Side-chain swaps in a nanobody against a copper(I)-binding protein

The target is a copper(I)-binding protein from Sulfuricellaceae, or possibly one domain of it: MLCTLLFSGSNALAKSDNLTVSKAWVRATVPGQEVSGAFMDLTSKTNARLIKAESPVAEIVEIHSMSMQNGVMNMREIKELDLPAGKTIQLAPGGFHIMLINLSKQLKAGDSIPIKLTIKEAGNTDSVISIDAKVK

The starting nanobody, numbered sequentially along its chain, is: QVQLQESGGGLVQAGGSLRLSCAASGIDISIALMAWYRQTPGKQRERIAIISFSGVAKYVDSVKGRFTISRDDAKNTMYLQMNSLIPEDTAVYYCNLQGVATRGNGLFWGRGTQVTVSS

Computed backbone of the complex, before any changes:
């Protein structure tokens, strides 16, 4: 009987008492590419803010918004992302996302990328949540 | 179609300065990671400077303090200010643009511009 441990890397899940991170993934790169995006769903039980992201594979990590204005894409770094209590906030292509910049290696499909998220809860302390995101 | 055109290369005496420009067309650089590379004969192309979407710049040690990368998104142009040039800076300099990963990968190169530093 063959027991296959199927790691569904497209569905990395990390929890704290108040935060769920689900569906975490990172876009694979071609050789020579030094930038990629990280995407996930964030749901907080309480009002919170995502204020920082880090990964050992990238020297610079930026939280971005993206919108279309007058037919032109407008991408902007934001210092924090609101996580209203009870709402799932999607970081997805074409919307909010985490940009991984100055990559130390090519990101290949099937790799697991550690990402550290810093969350500030309403008026209180920062918490740090570590996740593994599957490259696809 | 995306095109990158470098300009500002040439011959300069050691200790001198040059400013390279990279004009982009077919893409708005505000959504792109931009970098300068250089290549000397017989060596691999080296990234010497990179500038993020928000303007955060990083440099290799050999040019840190002498070179400054910048971007002017309104003019759709990236720059490299090169000061205190030495003969070892002689190379072909390439503009590099990496697009946003929202619709797949985009990796684009200019044709290069020669910089020659004489002693």

All structures and binding effects here are computed predictions, not measurements.

What happens when the nanobody takes D28S in CDR1 and S54G in CDR2? D28 only grazes the target's V72, while S54 hydrogen-bonds to the target's E62 and E77. The mutant ranks level with the starting design, which remains the baseline. G54 holds E62 through its backbone, and new contacts from the nanobody's S30 and I31 to target N74 may offset the lost hydroxyl.

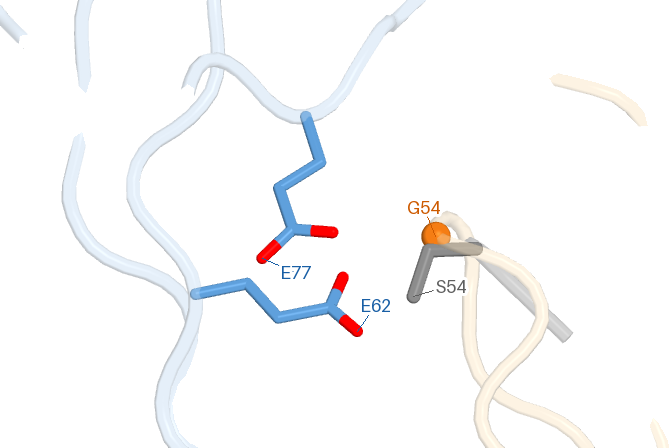
S54G near target E62 and E77, with the old side chain in gray, the new residue in orange and the target's residues in blue. Here and below, any dashes link polar atoms that lie close in one sampled model; the discussion ignores those that don't recur across predictions.

How do L33I, S54Y, Q98R and A101T fare together? L33 in CDR1 rests on target E34, V35 and I101, and S54 bonds to target E62 and E77. In CDR3, Q98 bonds to the target's backbone at E34 and V35, and A101 uses its own backbone to bond to target R27. The mutant scores far below the baseline and is dropped. No reliable pose emerges, so contacts cannot show which swap is responsible.

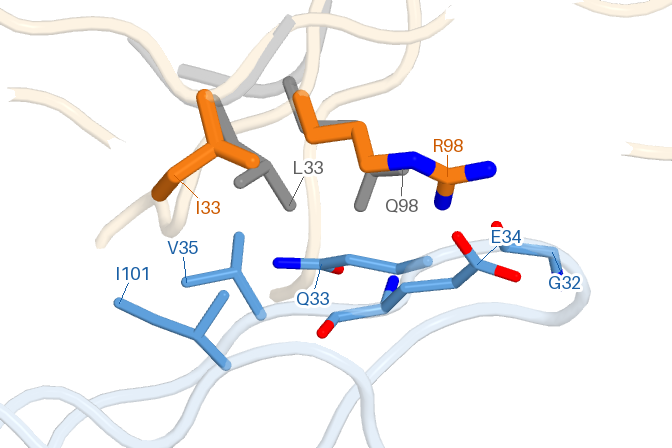
Q98R and L33I laid onto the earlier design's pose, beside target G32, Q33, E34, V35 and I101.

What about S52T and K58R in CDR2, with G99T and A101N in CDR3? S52 hydrogen-bonds to target E62, K58 forms a salt bridge with target E59, G99 brushes target V35, and A101 bonds to target R27. The modelled interface improves greatly, making this the baseline. T52 keeps its bond and adds packing on target I60 and I101, plausibly through its extra methyl group. T99 gains a backbone bond to target Q33, while R58 and N101 preserve the old links. No single swap can be credited.

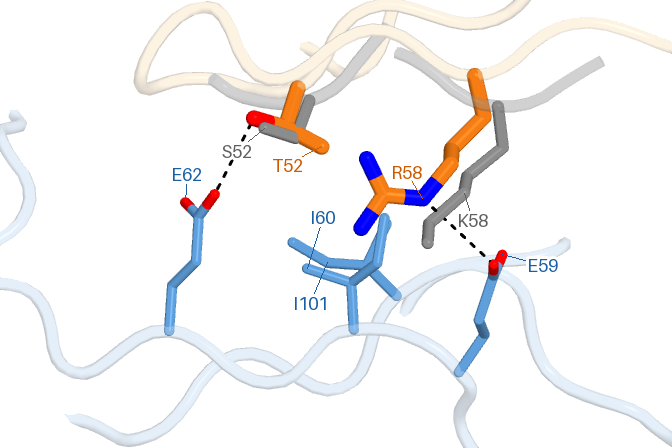
K58R and S52T beside target E59, I60, E62 and I101.

What follows from R58K together with T102G, G106E and L107I in CDR3? R58 pairs with target E59, T102 and G106 hardly meet the target, and L107 lies against target G32. The predicted effect is neutral, so the baseline stands. K58 keeps the salt bridge, suggesting that either positive residue serves. I107 spreads onto target V30 and Q33, but G102 and E106 make little or no contact.

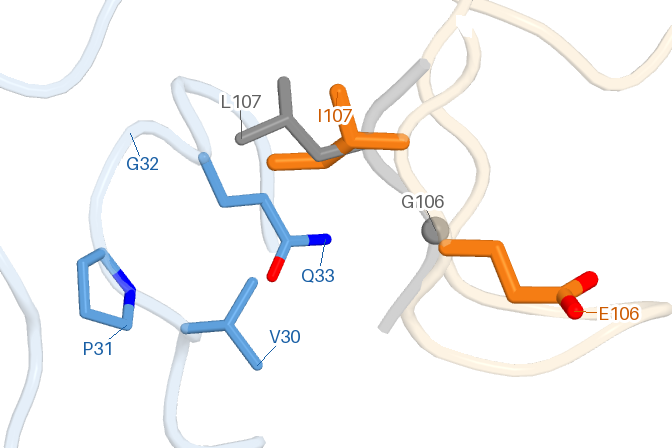
L107I and G106E near target V30, P31, G32 and Q33.

What does Q98S do alone? Q98 lies along the target's Q33 and E34 and bonds to the backbone of E34. This swap is expected to reduce affinity sharply and is discarded. S98 makes only glancing contact with target E34 and V35. Serine can form hydrogen bonds too, but it is probably too short to reach where glutamine's amide does.

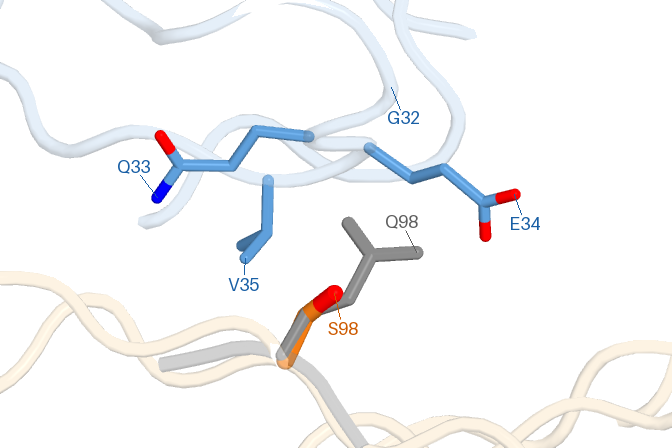
Q98S beside target G32, Q33, E34 and V35.

How does CDR2 respond to F53P and V56I? F53 covers the target's V35, H64, M75, M99 and I101, while V56 just skims target I60 and E62. The mutant ranks higher and becomes the baseline. P53 retains packing on H64 and M99, the larger I56 settles on I60, and the nanobody's Q98 gains a bond to the backbone of target V35. Proline may stiffen the loop and isoleucine may fill a gap, but their contributions are not separated.

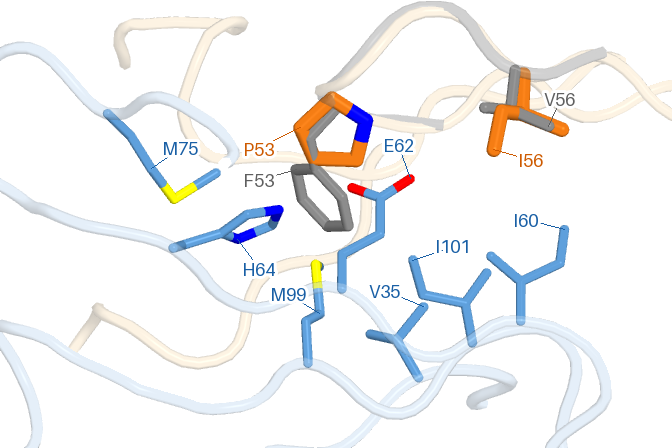
F53P and V56I among target V35, I60, E62, H64, M75, M99 and I101.

What if L33R puts a charge into CDR1? L33 makes hydrophobic contact with the target's V35 and I101. The swap is expected to enhance affinity and is carried forward. R33 keeps that packing, adds a salt bridge to target E34 and hydrogen-bonds to target N102, which the framework's R47 lets go. Arginine seems to suit this mixed surface, with a nonpolar stem for the hydrophobic residues and a charged tip for the acid.

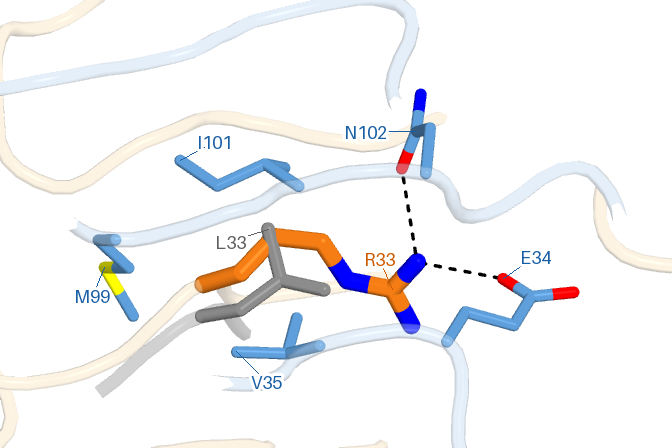
L33R beside target E34, V35, M99, I101 and N102.

Where do N101K and L107M lead? In the current baseline, the nanobody's N101 touches target M75 and hydrogen-bonds to target H97, while L107 skirts the target loop from V30 to Q33. The mutant scores about the same and is not adopted. K101 gives up those contacts for a backbone bond to target R27, and M107 packs on target G32. The nanobody's V100 loses its own bond to R27, so CDR3 appears to trade comparable contacts.

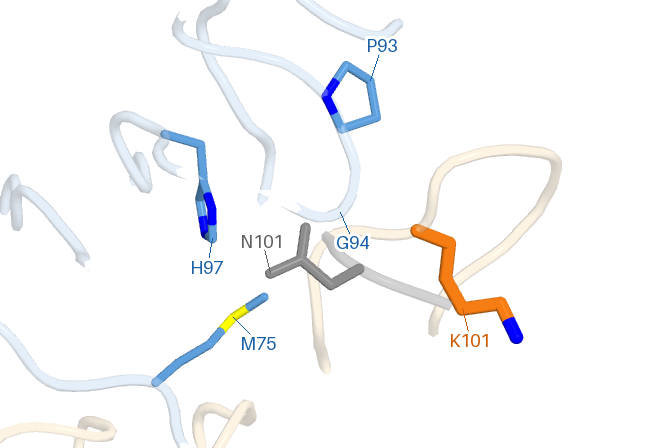
N101K near target M75, P93, G94 and H97.

What comes of combining T52W, S54R, R58L and N101H? T52 and S54 both bond to target E62, R58 pairs with target E59, and N101 bonds to target H97. The modelled interface deteriorates, and the baseline is kept. The pose shifts: W52 finds hydrophobic partners and H101 packs on target M66 and H97, but L58 has no steady contact and R54 sits near the like-charged target R76. Losing these links to the target's acids is a plausible cause, though the swaps are not tested singly.

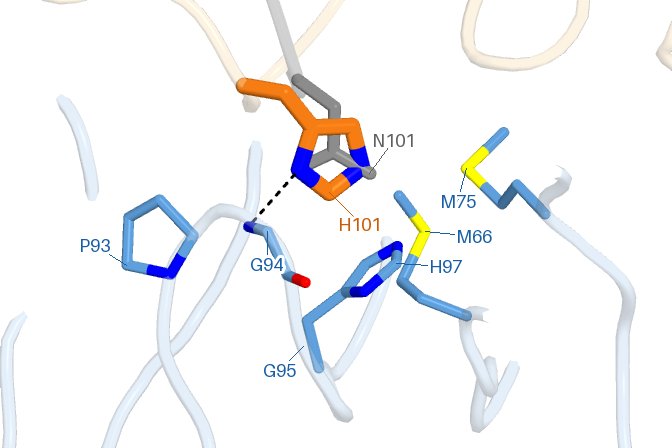
N101H near target M66, M75, P93, G94, G95 and H97.

What is the effect of P53Y? P53 sits against the target's H64 and M99. The mutant ranks lower, so proline stays. Y53 reaches more of the target, including M75 and I101, yet the nanobody's S54 loses its backbone bond to target E62 and its V100 loses the one to target R27. Proline's value may lie in shaping the loop more than in covering surface.

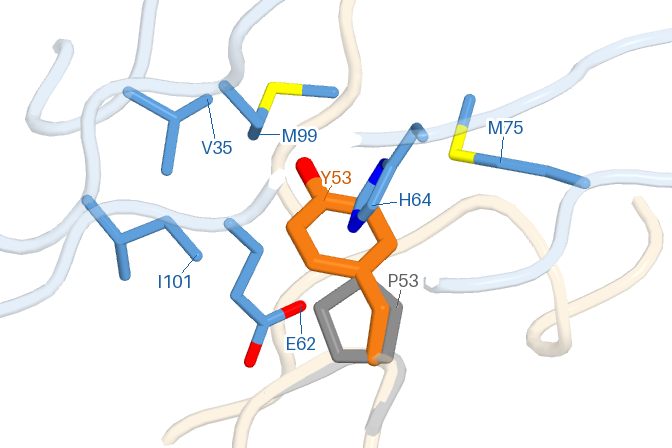
P53Y among target V35, E62, H64, M75, M99 and I101.

How do R33K and N101Q compare with the baseline? R33 links to target E34 and N102 while packing on target V35 and I101, and the nanobody's N101 bonds to target H97. The ranking is essentially unchanged, and neither swap is kept. K33 holds E34 and V35 but not N102 or I101, while Q101 keeps H97 and adds a bond to the backbone of target G94. The salt bridge may be the main thing, or losses and gains may cancel.

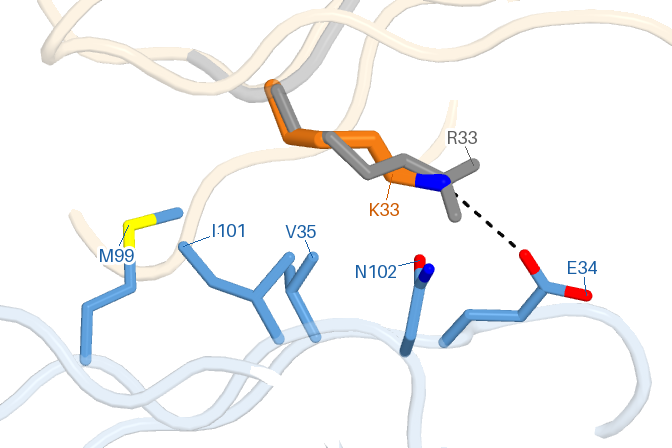
R33K beside target E34, V35, M99, I101 and N102.

What do R33M and R58E bring? These arginines form salt bridges with the target's E34 and E59, respectively. The predicted effect is negative, leaving the baseline in place. M33 still packs on target V35 and I101 but cannot pair with E34, and E58 sets a negative charge beside E59. The framework's Y37 also loses its bond to E34. Poorer charge matching is the likely reason, at either position or both.

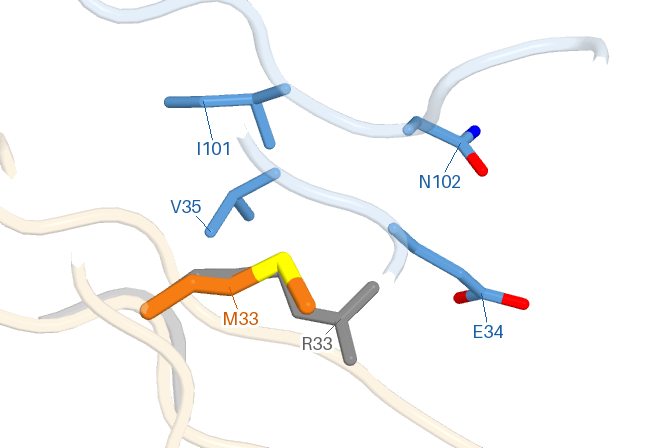
R33M beside target E34, V35, I101 and N102.

What happens with the aromatic pair R58F and N101Y? R58 packs on target E59 and I60 as well as pairing with E59, and N101 bonds to target H97. The mutant scores below the baseline and is set aside. Y101 still bonds to H97 and F58 keeps the packing, but the salt bridge is gone and the nanobody's I56 comes off I60. This suggests that packing at position 58 does not replace charge, although Y101 may contribute.

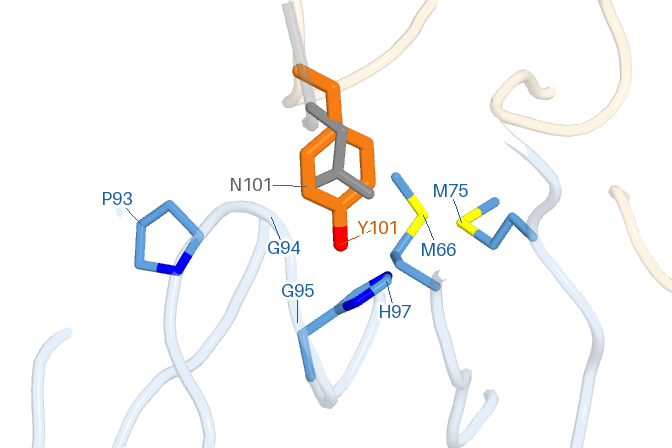
N101Y near target M66, M75, P93, G94, G95 and H97.

How do P53S and N105T play out? P53 contacts target H64 and M99, while N105 in CDR3 packs on target V30 and makes a backbone bond to target Q33. The pair is expected to reduce affinity and is not retained. T105 keeps the same contacts, whereas S53 scarcely reaches the target. The backbone bonds from the nanobody's S54 and V100 vanish, as with P53Y, which points toward the loss of proline without proving it.

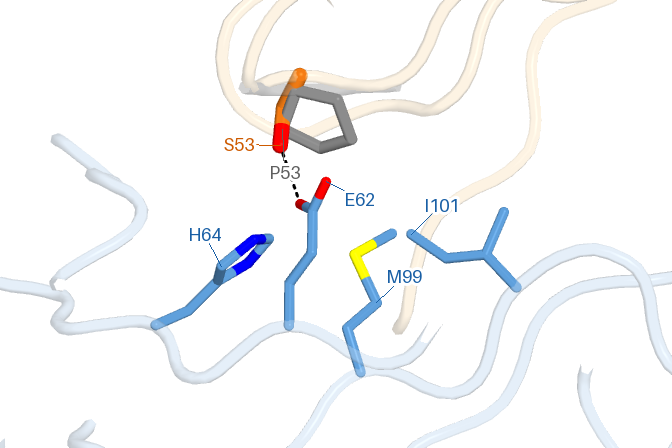
P53S near target E62, H64, M99 and I101.

What results from S54T with R58Y? S54 bonds to target E62 through both backbone and side chain, and R58 pairs with target E59. The mutant ranks far lower, and the baseline holds. T54 keeps its side-chain bond but not the backbone one, Y58 loses E59, and the nanobody's I56 leaves target I60. Weakening CDR2's hold on both acids may explain the drop, though the contacts do not fully account for its size.

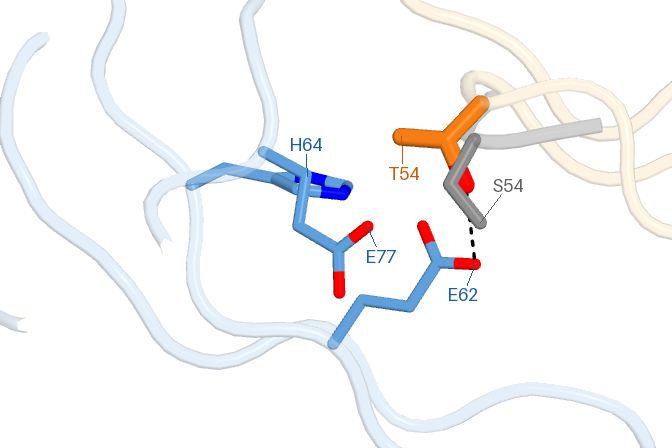
S54T beside target E62, H64 and E77.

The best design overall is the baseline reached with L33R, which scores far above the start and has a confidently modelled interface. It carries L33R, S52T, F53P, V56I, K58R, G99T and A101N: QVQLQESGGGLVQAGGSLRLSCAASGIDISIARMAWYRQTPGKQRERIAIITPSGIARYVDSVKGRFTISRDDAKNTMYLQMNSLIPEDTAVYYCNLQTVNTRGNGLFWGRGTQVTVSS

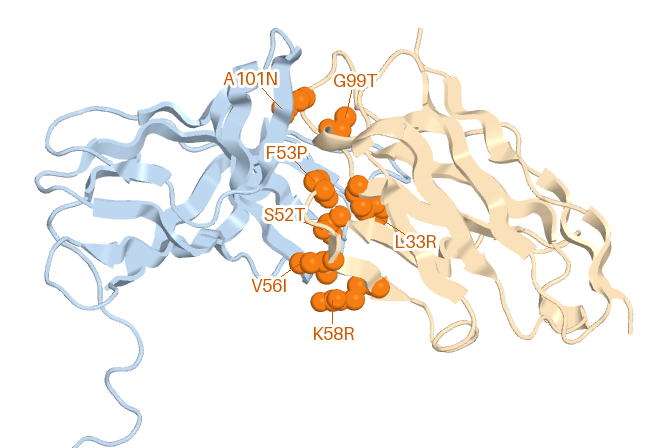
The final complex, with the target in pale blue, the nanobody in pale orange and the side chains that differ from the start as orange spheres.

The predictions favor a binder that meets this target's acids while packing on the hydrophobic residues beside them. Nanobody positions 33 and 58 do best with long, positive side chains facing target E34 and E59: arginine, or lysine in the combinations tried. The framework's Y37 and R47 also engage E34, though neither is varied. Glutamine is favored at 98, where it reaches the backbone of the target's G32 to V35 stretch.

In CDR2, the favored set is small hydroxyl-bearing residues at 52 and 54 for target E62, proline at 53 against target H64 and M99, and isoleucine at 56 on target I60. Glycine at 54 appears tolerable in the starting design. Nanobody positions 101, 102, 106 and 107 seem more permissive. The predictions argue against shortening Q98 to serine or exchanging P53 for tyrosine and, from combined swaps only, against removing the positive charge at 33 or 58 or enlarging residue 54.